Substitutions in a nanobody against protein-glutamine gamma-glutamyltransferase

The target is protein-glutamine gamma-glutamyltransferase from Bacillota, possibly a single domain of it.

Target sequence: MSFESSLRANILEAARDMNTGGTRFANFRNSRCNDKYWHLTNQGGFLLKKGVTPAAGIKDIFVHGPKYAFECAVAVVILMYKAVLDTIGEESFNTLFPDLELYSWNNDRDLGLTNRVIDSGYALPGDILYFKNPDVNRDKLEWQGENVIKMGNDLYYGHGLGIKNAAGMIKALNRQRHADADESAYLEDQITYPNYAYLAQYAPAEMRNHQELSLRAGSRREPLLYAQINDLLYFI

Starting nanobody, numbered sequentially along the chain: EVQLVESGGGQVETGGSLRLSCQASGSPLSLYDVAWFRQRPGKEREFVATIGNRGGKTTYGSSVKGRFTISRDNAKSTVYLQMNSLKPEDTAVYYCYADQRIFRSWGQGTQVTVSS

Backbone model:
């Protein structure tokens, strides 16, 4: 399995784990974290405490989920860090991300996020997409949109909304519009994903050797292989 | 990623007006919903106003509606907050905030002081 396929599989697994792990939705004003591992910043983000390893901090969110509440953009950041941790291992993860603040993607440049303005139909499982809610009720601005992980063919995970198809996401967001709303929520034609080539440099030796052997055998890029069980996709 | 620099803060008497500017660089402002927040002394940051990435859709906090107007000029990479009929309770550090899904950026803030 290529590095990209492995990381995508771990993104899906992290999303499934967060969905059932007891973490709660909150806007930045009402964010919560486990203060054994994280400082809650004035902006509502989580800054890793001195003396706590990055891996320990990220793992705690999945072990003690009920101690955490955050909004959907932070959820995606957390999922990506967890997937990278599970793919490259603790030692490499702690080396790559020695100081963490869980707030926004542009504060976490080491994940190397890439955004493409392109038909959302090109998205692959593990990609980040966004449902936009233009007529959101102003008292509920945390619902101005929903960052999601593509989980399957028509299946998305959004923190606070769970796993739903596109119609279900749109229906849920439309309930959060003001009384005079005339524009529906919709899935944007933008696809976002981490920099797989950059992160692959930190992969375990056996994973790098597998990728190199594929190239030396004169084969093309290894295709993404996955299976579908119910409405969820699993990379093989 | 987008970088934001606020300007236009200062001291003004009750009933006066100020216009805050938020200059963006590093990324096209047209990709971002933009908001103003403020932090009054001893208080948490609170929502002031927001404007959609293409303009046209604006939302205001109840304490400023009718007095404050948010606008944007994507060609100049700038968002404005026109503040009229200022009151002492509007004294705060005002922050510009840009949001494109998981990409978000805060400015460093500009102080507004409304004297009686």
């Amino acid at each position: 399995m290529s590095f990209e396929s492995s990381l995508r599989a771990n993104i899906l697994e992290a999303a499934r784990d967060m969905n059932t792990g007891g973490t709660r939705f909150a806007n930045f004003r009402n964010s919560r974290c486990n203060d054994k591992y994280w400082h809650l910043t004035n902006q509502g983000g989580f800054l890793l405490k001195k003396g706590v390893t990055p891996a320990a901090g990220i793992k705690d969110i999945f072990v003690h989920g009920p101690k955490y509440a955050f909004e959907c953009a932070v959820a995606v950041v957390i999922l990506m860090y967890k997937a990278v941790l599970d793919t490259i291992g603790e030692e490499s993860f702690n080396t790559l991300f020695p100081d963490l603040e869980l707030y926004s993607w542009n504060n976490d440049r080491d994940l190397g996020l890439t955004n493409r303005v392109i038909d959302s139909g090109y998205a692959l499982p593990g990609d980040i997409l966004y449902f936009k809610n233009p007529d959101v009720n102003r008292d509920k601005l945390e619902w101005q949109g929903e960052n999601v992980i593509k989980m399957g063919n028509d299946l998305y995970y959004g923190h606070g909304l769970g796993i739903k198809n596109a119609a279900g996401m749109i229906k849920a967001l439309n309930r959060q519009r003001h009384a005079d709303a005339d524009e529906s929520a919709y899935l944007e034609d933008q696809i976002t994903y981490p920099n797989y080539a950059y992160l692959a440099q930190y992969a375990p030796a056996e994973m790098r050797n597998h990728q190199e052997l594929s190239l030396r055998a004169g084969s093309r890029r290894e295709p993404l292989l996955y299976a579908q069980i119910n409405d969820l996709l699993y990379f093989i | 990623e987008v970088q934001l620099v606020e300007s236009g803060g200062g001291q003004v008497e009750t009933g006066g007006s100020l216009r805050l500017s938020c200059q963006a660089s590093g990324s096209p402002l047209s990709l971002y919903d933009v908001a103003w927040f403020r932090q009054r002394p001893g208080k948490e940051r609170e929502f002031v106003a927001t404007i959609g990435n293409r303009g046209g859709k604006t939302t205001y906090g109840s304490s400023v509606k009718g007095r404050f107007t948010i606008s944007r000029d994507n060609a100049k990479s700038t968002v404005y907050l026109q503040m009229n009929s200022l009151k002492p309770e509007d004294t705060a550090v005002y922050y510009c905030y840009a949001d494109q899904r998981i990409f978000r950026s805060w400015g460093q803030g500009t102080q507004v002081t409304v004297s009686s």

Every structure and binding outcome here is a computational prediction, not a measurement.

Problem. Classify the predicted effect of the nanobody substitutions Y97L/I102W on binding as increased, decreased or unchanged.

Solution. Decreased. Both positions lie in CDR3, the third binding loop. Neither the starting nanobody nor this mutant can be placed reliably on the target, so contacts cannot explain the difference. The starting design remains the parent sequence, the best so far and the basis of the next mutant.

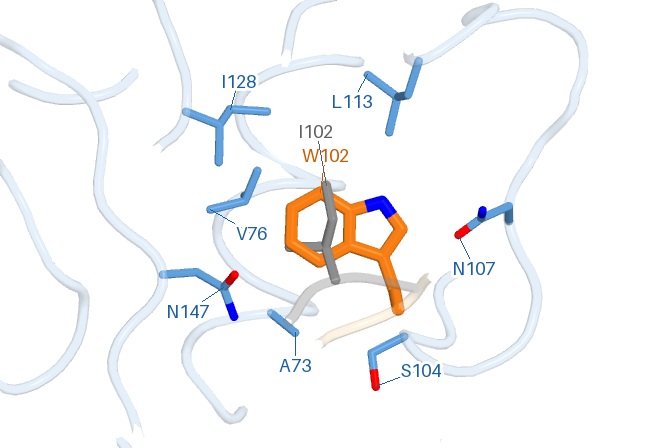
I102W near target Val76, Leu113 and Ile128, with the old side chain gray, the new one orange and target residues blue. Dashes in these pictures mark polar contacts in a single prediction; some don't hold up in repeat predictions, and the text doesn't count them.

Problem. Does G52L/Q100Y leave predicted binding unchanged?

Solution. No, it goes up. A defined binding pose emerges, with Leu52 in CDR2 resting against target Pro134 and Tyr100 in CDR3 hydrogen bonding to target Gln190. Leucine offers the proline ring a nonpolar surface that glycine lacks, and tyrosine reaches farther than glutamine. Either could be responsible. This mutant becomes the parent sequence.

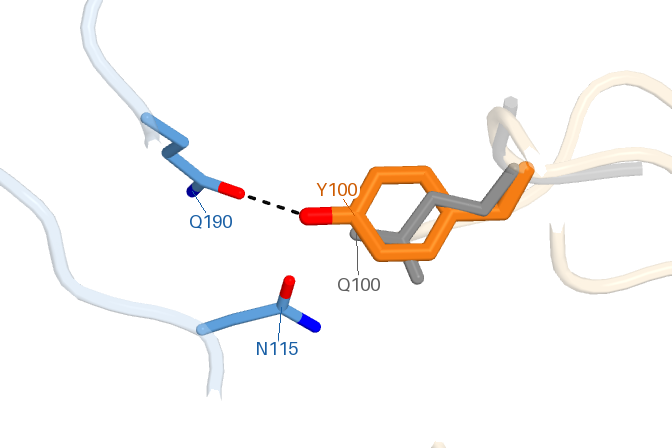
Q100Y with target Asn115 and Gln190.

Problem. Is the Y100W/R101L mutant predicted to be a weaker or stronger partner for the target?

Solution. Much weaker, it appears, with no dependable pose. In the parent sequence, Tyr100 hydrogen bonds to target Gln190. Its CDR3 neighbor Arg101 lies against target Tyr130 and Gln190, forms a salt bridge with Glu188 and hydrogen bonds to the Gln190 backbone. Tryptophan lacks the hydroxyl and leucine the charge, which probably undoes this polar network. Both are discarded.

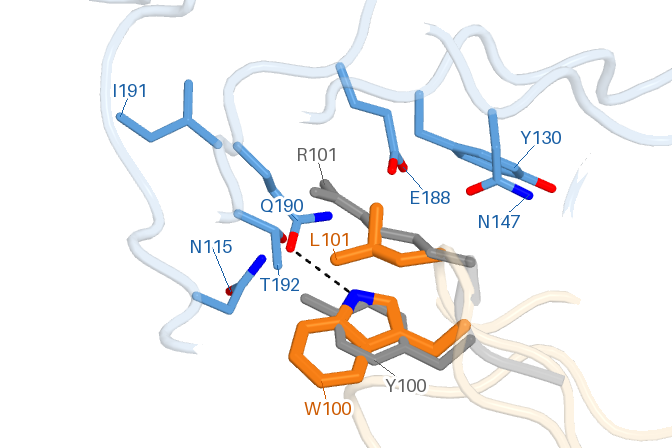
Y100W/R101L with target Tyr130, Glu188 and Gln190.

Problem. State how L52Y/R101K alters the modelled interaction between binder and target.

Solution. It is greatly diminished, and the pose becomes uncertain. Lysine keeps the charge of Arg101 but lacks its flat guanidinium group, so it may not engage target Glu188 and the Gln190 backbone together. Tyrosine may also fit less well than Leu52 beside target Pro134. The parent sequence stands.

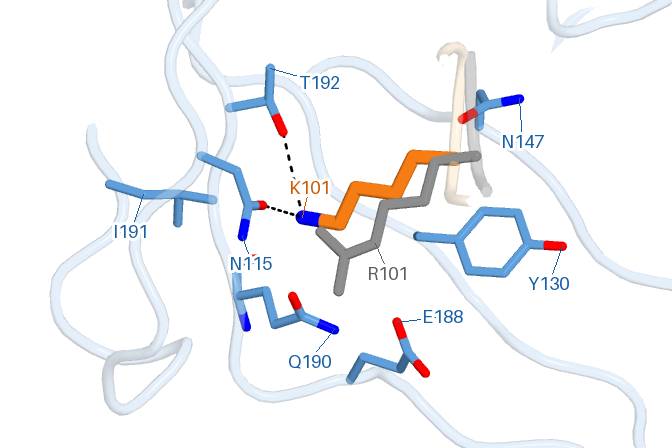
R101K with target Tyr130, Glu188 and Gln190.

Problem. Classify the expected effect of L52V/R104N on binding.

Solution. Sharply decreased, with no reliable placement. Arg104 in CDR3 normally forms a salt bridge with target Glu71, lies against Ala73, Tyr103 and Ser104, and makes hydrogen bonds involving the backbone at target Tyr103 and Asn106. Asparagine is short and neutral, so it cannot replace the salt bridge, while Val52 may fall short of target Pro134. Neither is kept.

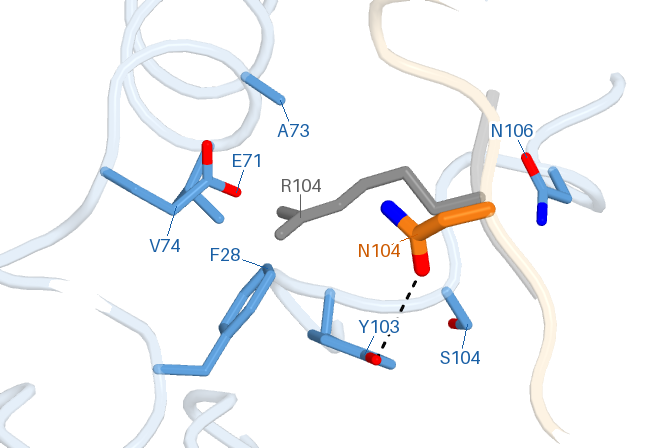
R104N with target Glu71, Ala73, Tyr103 and Ser104.

Problem. Does K57M/Y97E leave computed binding unchanged?

Solution. No, it goes down. Lys57 in CDR2 forms salt bridges with target Asp135, Asp182 and Glu183, whereas neutral methionine only grazes Val136 and Arg138. Glu97 gains a hydrogen bond to target Tyr103, which Tyr97 merely brushed.

The binder also shifts: its Asp33 trades a salt bridge with target Lys132 for a hydrogen bond to Gln144, and its Leu52 moves from target Pro134 to Leu141. The lost charge pairs plausibly outweigh the gains. The parent sequence is retained.

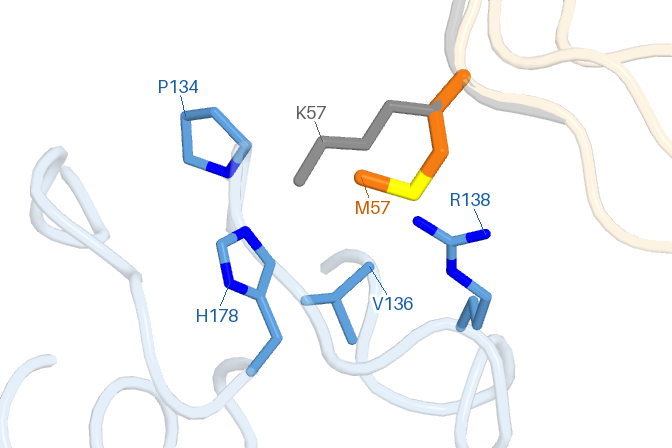
K57M with target Pro134, Val136 and Arg138, the old binder laid onto the new pose.

Problem. Is Y100Q/R101K predicted to make a weaker or stronger partner?

Solution. Far weaker, it appears, and without a settled pose. Position 100 reverts to its starting glutamine, giving up the tyrosine that bonds to target Gln190. Lysine again replaces Arg101, and the repeated result suggests that charge alone is insufficient there, although neither mutant tests this separately. The pair is dropped.

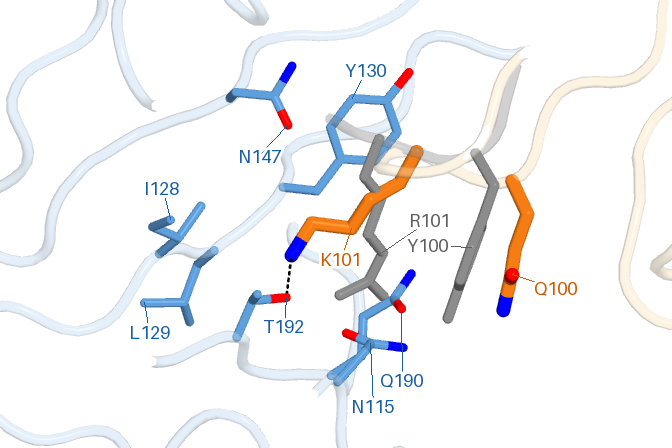
Y100Q/R101K with target Tyr130, Asn147 and Gln190.

Problem. State how N53W/R104L alters the predicted interaction.

Solution. It is severely diminished, leaving no trustworthy pose. Asn53 in CDR2 hydrogen bonds to target Lys132, a role for which bulky tryptophan has no acceptor oxygen. Leucine could mimic the nonpolar stem of Arg104 but cannot pair with target Glu71. Either loss may account for the result, and the parent sequence stays.

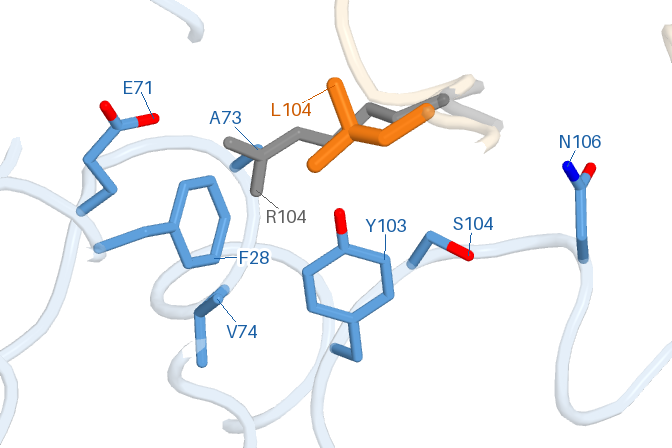
R104L with target Glu71, Ala73 and Tyr103.

Problem. Classify the modelled effect of L52R/N53Q on binding.

Solution. Greatly decreased, and the binder's position is unresolved. Arginine replaces the nonpolar contact between Leu52 and target Pro134 with a positive charge, which nearby target Lys132 may repel. Glutamine keeps the amide of Asn53, but its extra length could misalign the hydrogen bond to that lysine. Neither is carried forward.

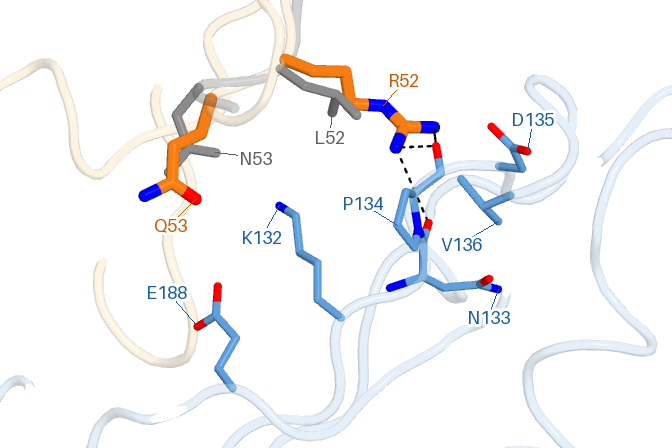
L52R/N53Q with target Lys132, Pro134 and Asp135.

Problem. Does D33V/R101N leave predicted binding unchanged?

Solution. No, it falls steeply, and no clear pose remains. Asp33 in CDR1 forms a salt bridge with target Lys132, as Arg101 does with target Glu188. Both replacements are neutral, so the mutant probably loses an electrostatic anchor in each loop. The parent sequence is unchanged.

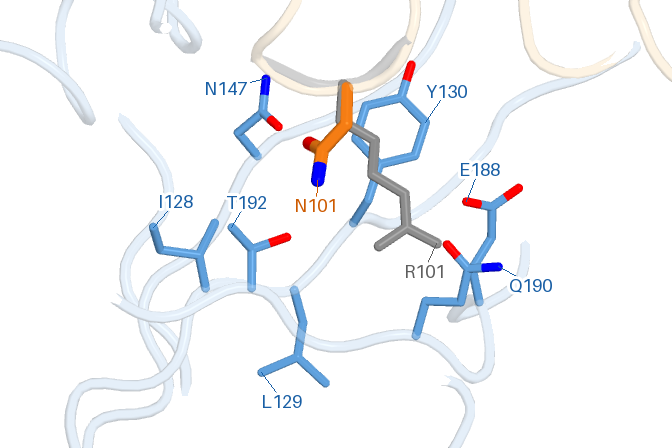
R101N with target Tyr130, Glu188 and Gln190, the mutant laid onto the earlier design's pose.

Problem. Is D33K/R54H expected to make a weaker or stronger partner?

Solution. Weaker, it appears, with an uncertain pose. Lysine at 33 would face target Lys132 with a like charge, turning attraction into repulsion. Histidine is shorter than Arg54 in CDR2 and may miss its hydrogen bond to target Tyr186. Both are set aside.

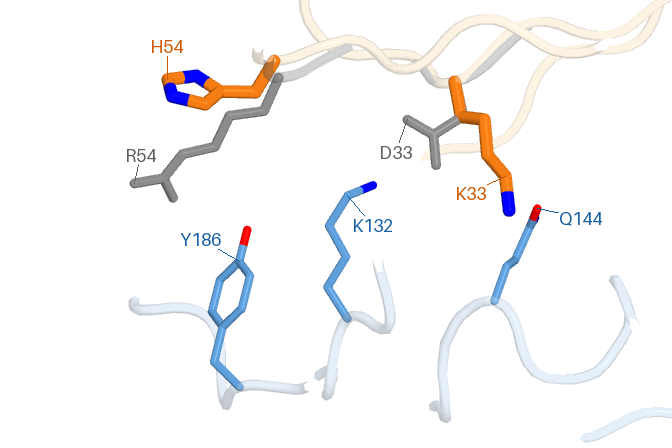
D33K/R54H with target Lys132, Gln144 and Tyr186, the mutant laid onto the earlier design's pose.

Problem. State how Y97N/D99V alters the computed interaction.

Solution. It is enhanced, though the contacts do not readily explain why. Asn97 has no consistent target contact, where tyrosine brushed target Tyr103. Val99, also in CDR3, only skims target Gln144, to which aspartate hydrogen bonded. Elsewhere, the binder's Arg54 settles against target Tyr186, while its Arg104 loses contact with target Ser104 and a backbone hydrogen bond to Asn106. An effect on loop shape is possible. This mutant becomes the parent sequence.

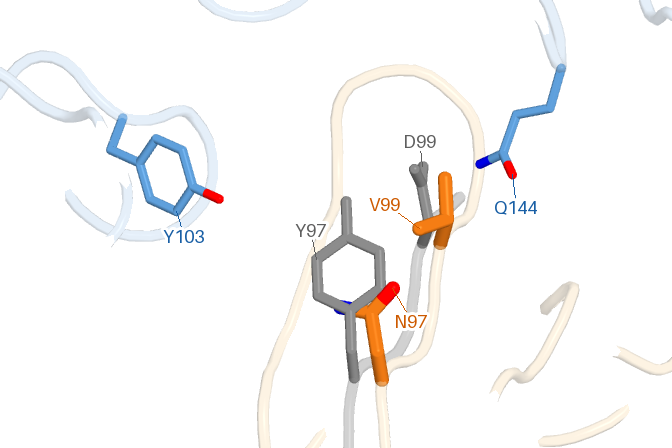
Y97N/D99V with target Tyr103 and Gln144.

Problem. Classify the predicted effect of D33E/R54K on binding.

Solution. Strongly decreased, although both charges are conserved. Glu33 rests against target Gln144 instead of pairing with Lys132. Lys54 keeps the arginine's salt bridge to target Glu183 but loses its hydrogen bond and packing with Tyr186.

The pose shifts, adding contacts with target Asn42, Arg138 and Leu141, but separating the binder's Leu52 from target Pro134 and its Lys57 from target Asp182. Side-chain length and shape seem to matter alongside charge. The parent sequence is kept.

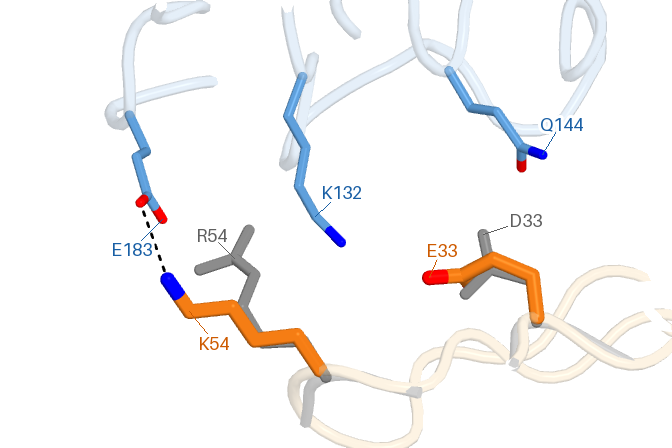
D33E/R54K with target Lys132, Gln144 and Glu183, the old binder laid onto the new pose.

Problem. Does R101L/I102Y leave modelled binding unchanged?

Solution. No, it drops a long way, and the pose is no longer credible. Leucine again removes the salt bridge from Arg101 to target Glu188. Ile102 nestles among target Val76, Leu113 and Asn147, with backbone hydrogen bonds to Ser104 and Asn147. A large aromatic ring may crowd this site, which would also fit the earlier tryptophan mutant. Neither substitution is adopted.

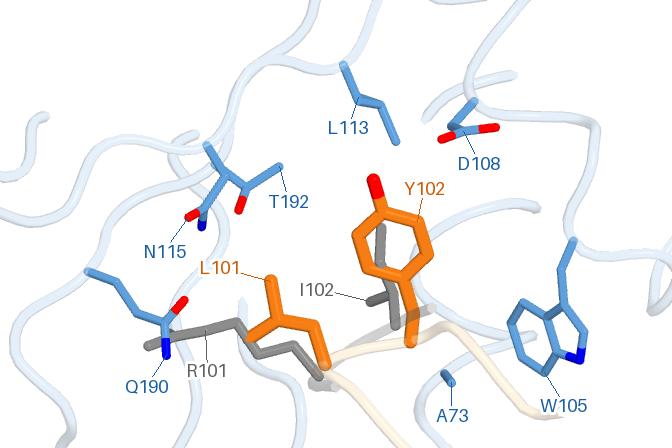
R101L/I102Y with target Trp105, Leu113 and Gln190.

Problem. Is T59I/V99I predicted to make a weaker or stronger partner?

Solution. Stronger, it appears. Thr59 in CDR2 lies against target Arg138, and isoleucine keeps that contact while also reaching Leu141, a likely hydrophobic gain. Ile99, like valine, only skims target Gln144.

The binder's Asp33 gains a hydrogen bond to target Gln144, and its Phe37 meets target Phe28. Against this, its Phe47 leaves target Arg138, its Lys65 brings a like charge near that arginine, and its Lys57 loses the salt bridge to target Asp182. The benefit cannot be assigned to one substitution, and both enter the parent sequence.

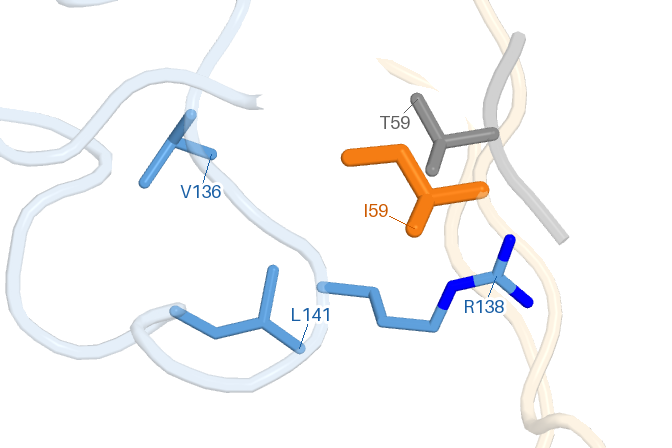
T59I with target Val136, Arg138 and Leu141.

Problem. State how D33R/Y100N alters the expected interaction.

Solution. It is heavily diminished, with no secure pose. Asp33 now engages both target Lys132 and Gln144, and arginine would probably repel the lysine. Asparagine is likely too short to reproduce the hydrogen bond from Tyr100 to target Gln190. The parent sequence holds.

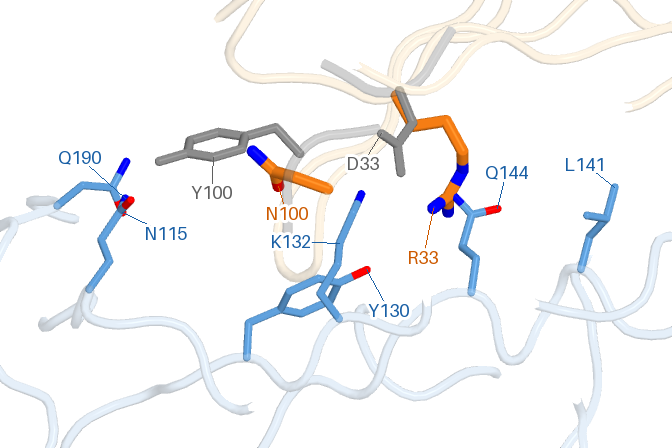
D33R/Y100N with target Lys132, Gln144 and Gln190, the mutant laid onto the earlier design's pose.

Problem. Classify the predicted effect of R101Y/R104F on binding.

Solution. Markedly decreased, and the binder cannot be placed with confidence. Aromatic rings might pack against target Tyr130 and Tyr103 as the arginines do, but they cannot form the salt bridges to target Glu188 and Glu71. Packing alone seems insufficient, and both are rejected.

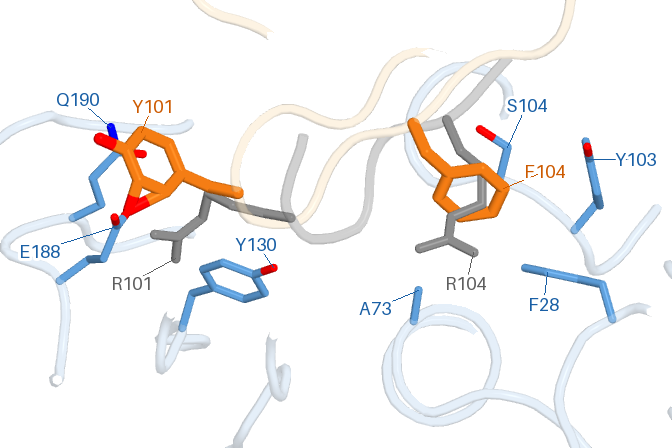
R101Y/R104F with target Glu188, Gln190, Tyr130 and Tyr103.

The best design overall carries G52L/T59I/Y97N/D99I/Q100Y. It is predicted to bind far better than the start, with a confidently modelled interface.

Final sequence: EVQLVESGGGQVETGGSLRLSCQASGSPLSLYDVAWFRQRPGKEREFVATILNRGGKTIYGSSVKGRFTISRDNAKSTVYLQMNSLKPEDTAVYYCNAIYRIFRSWGQGTQVTVSS

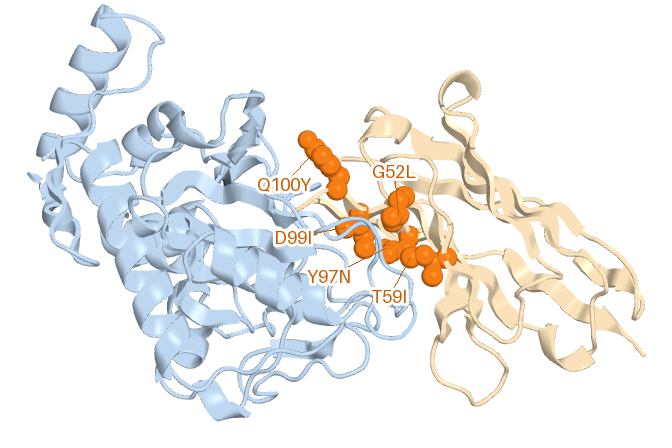
The final complex, with the target pale blue, the binder pale orange and side chains that differ from the start as orange spheres.

Because substitutions came in pairs, preferences at single positions are inferences. In CDR3, the predictions favor arginines at 101 and 104, facing target Glu188 and Glu71, and tyrosine at 100 for target Gln190. Between the arginines, the binder's Ile102 and Phe103 cover a largely nonpolar patch around target Trp105 and Leu113. Asn97 and Ile99 accompany predicted gains while making little direct contact.

In the other loops, the predictions favor short polar partners for target Lys132, namely Asp33 and Asn53, and positive ones for its acidic residues: Arg54 for Glu183 and Lys57 for Asp135 and Glu183. Aliphatic Leu52 and Ile59 suit target Pro134 and Leu141. The binder's framework adds Phe37, Arg45 and Trp106 against target Phe28, Glu44 against target Arg29, and Phe47 against target Leu141.

The predictions argue against neutralizing or reversing the charged anchors, placing large aromatics at binder positions 53 or 102, and assuming that lysine can stand in for arginine or glutamate for aspartate.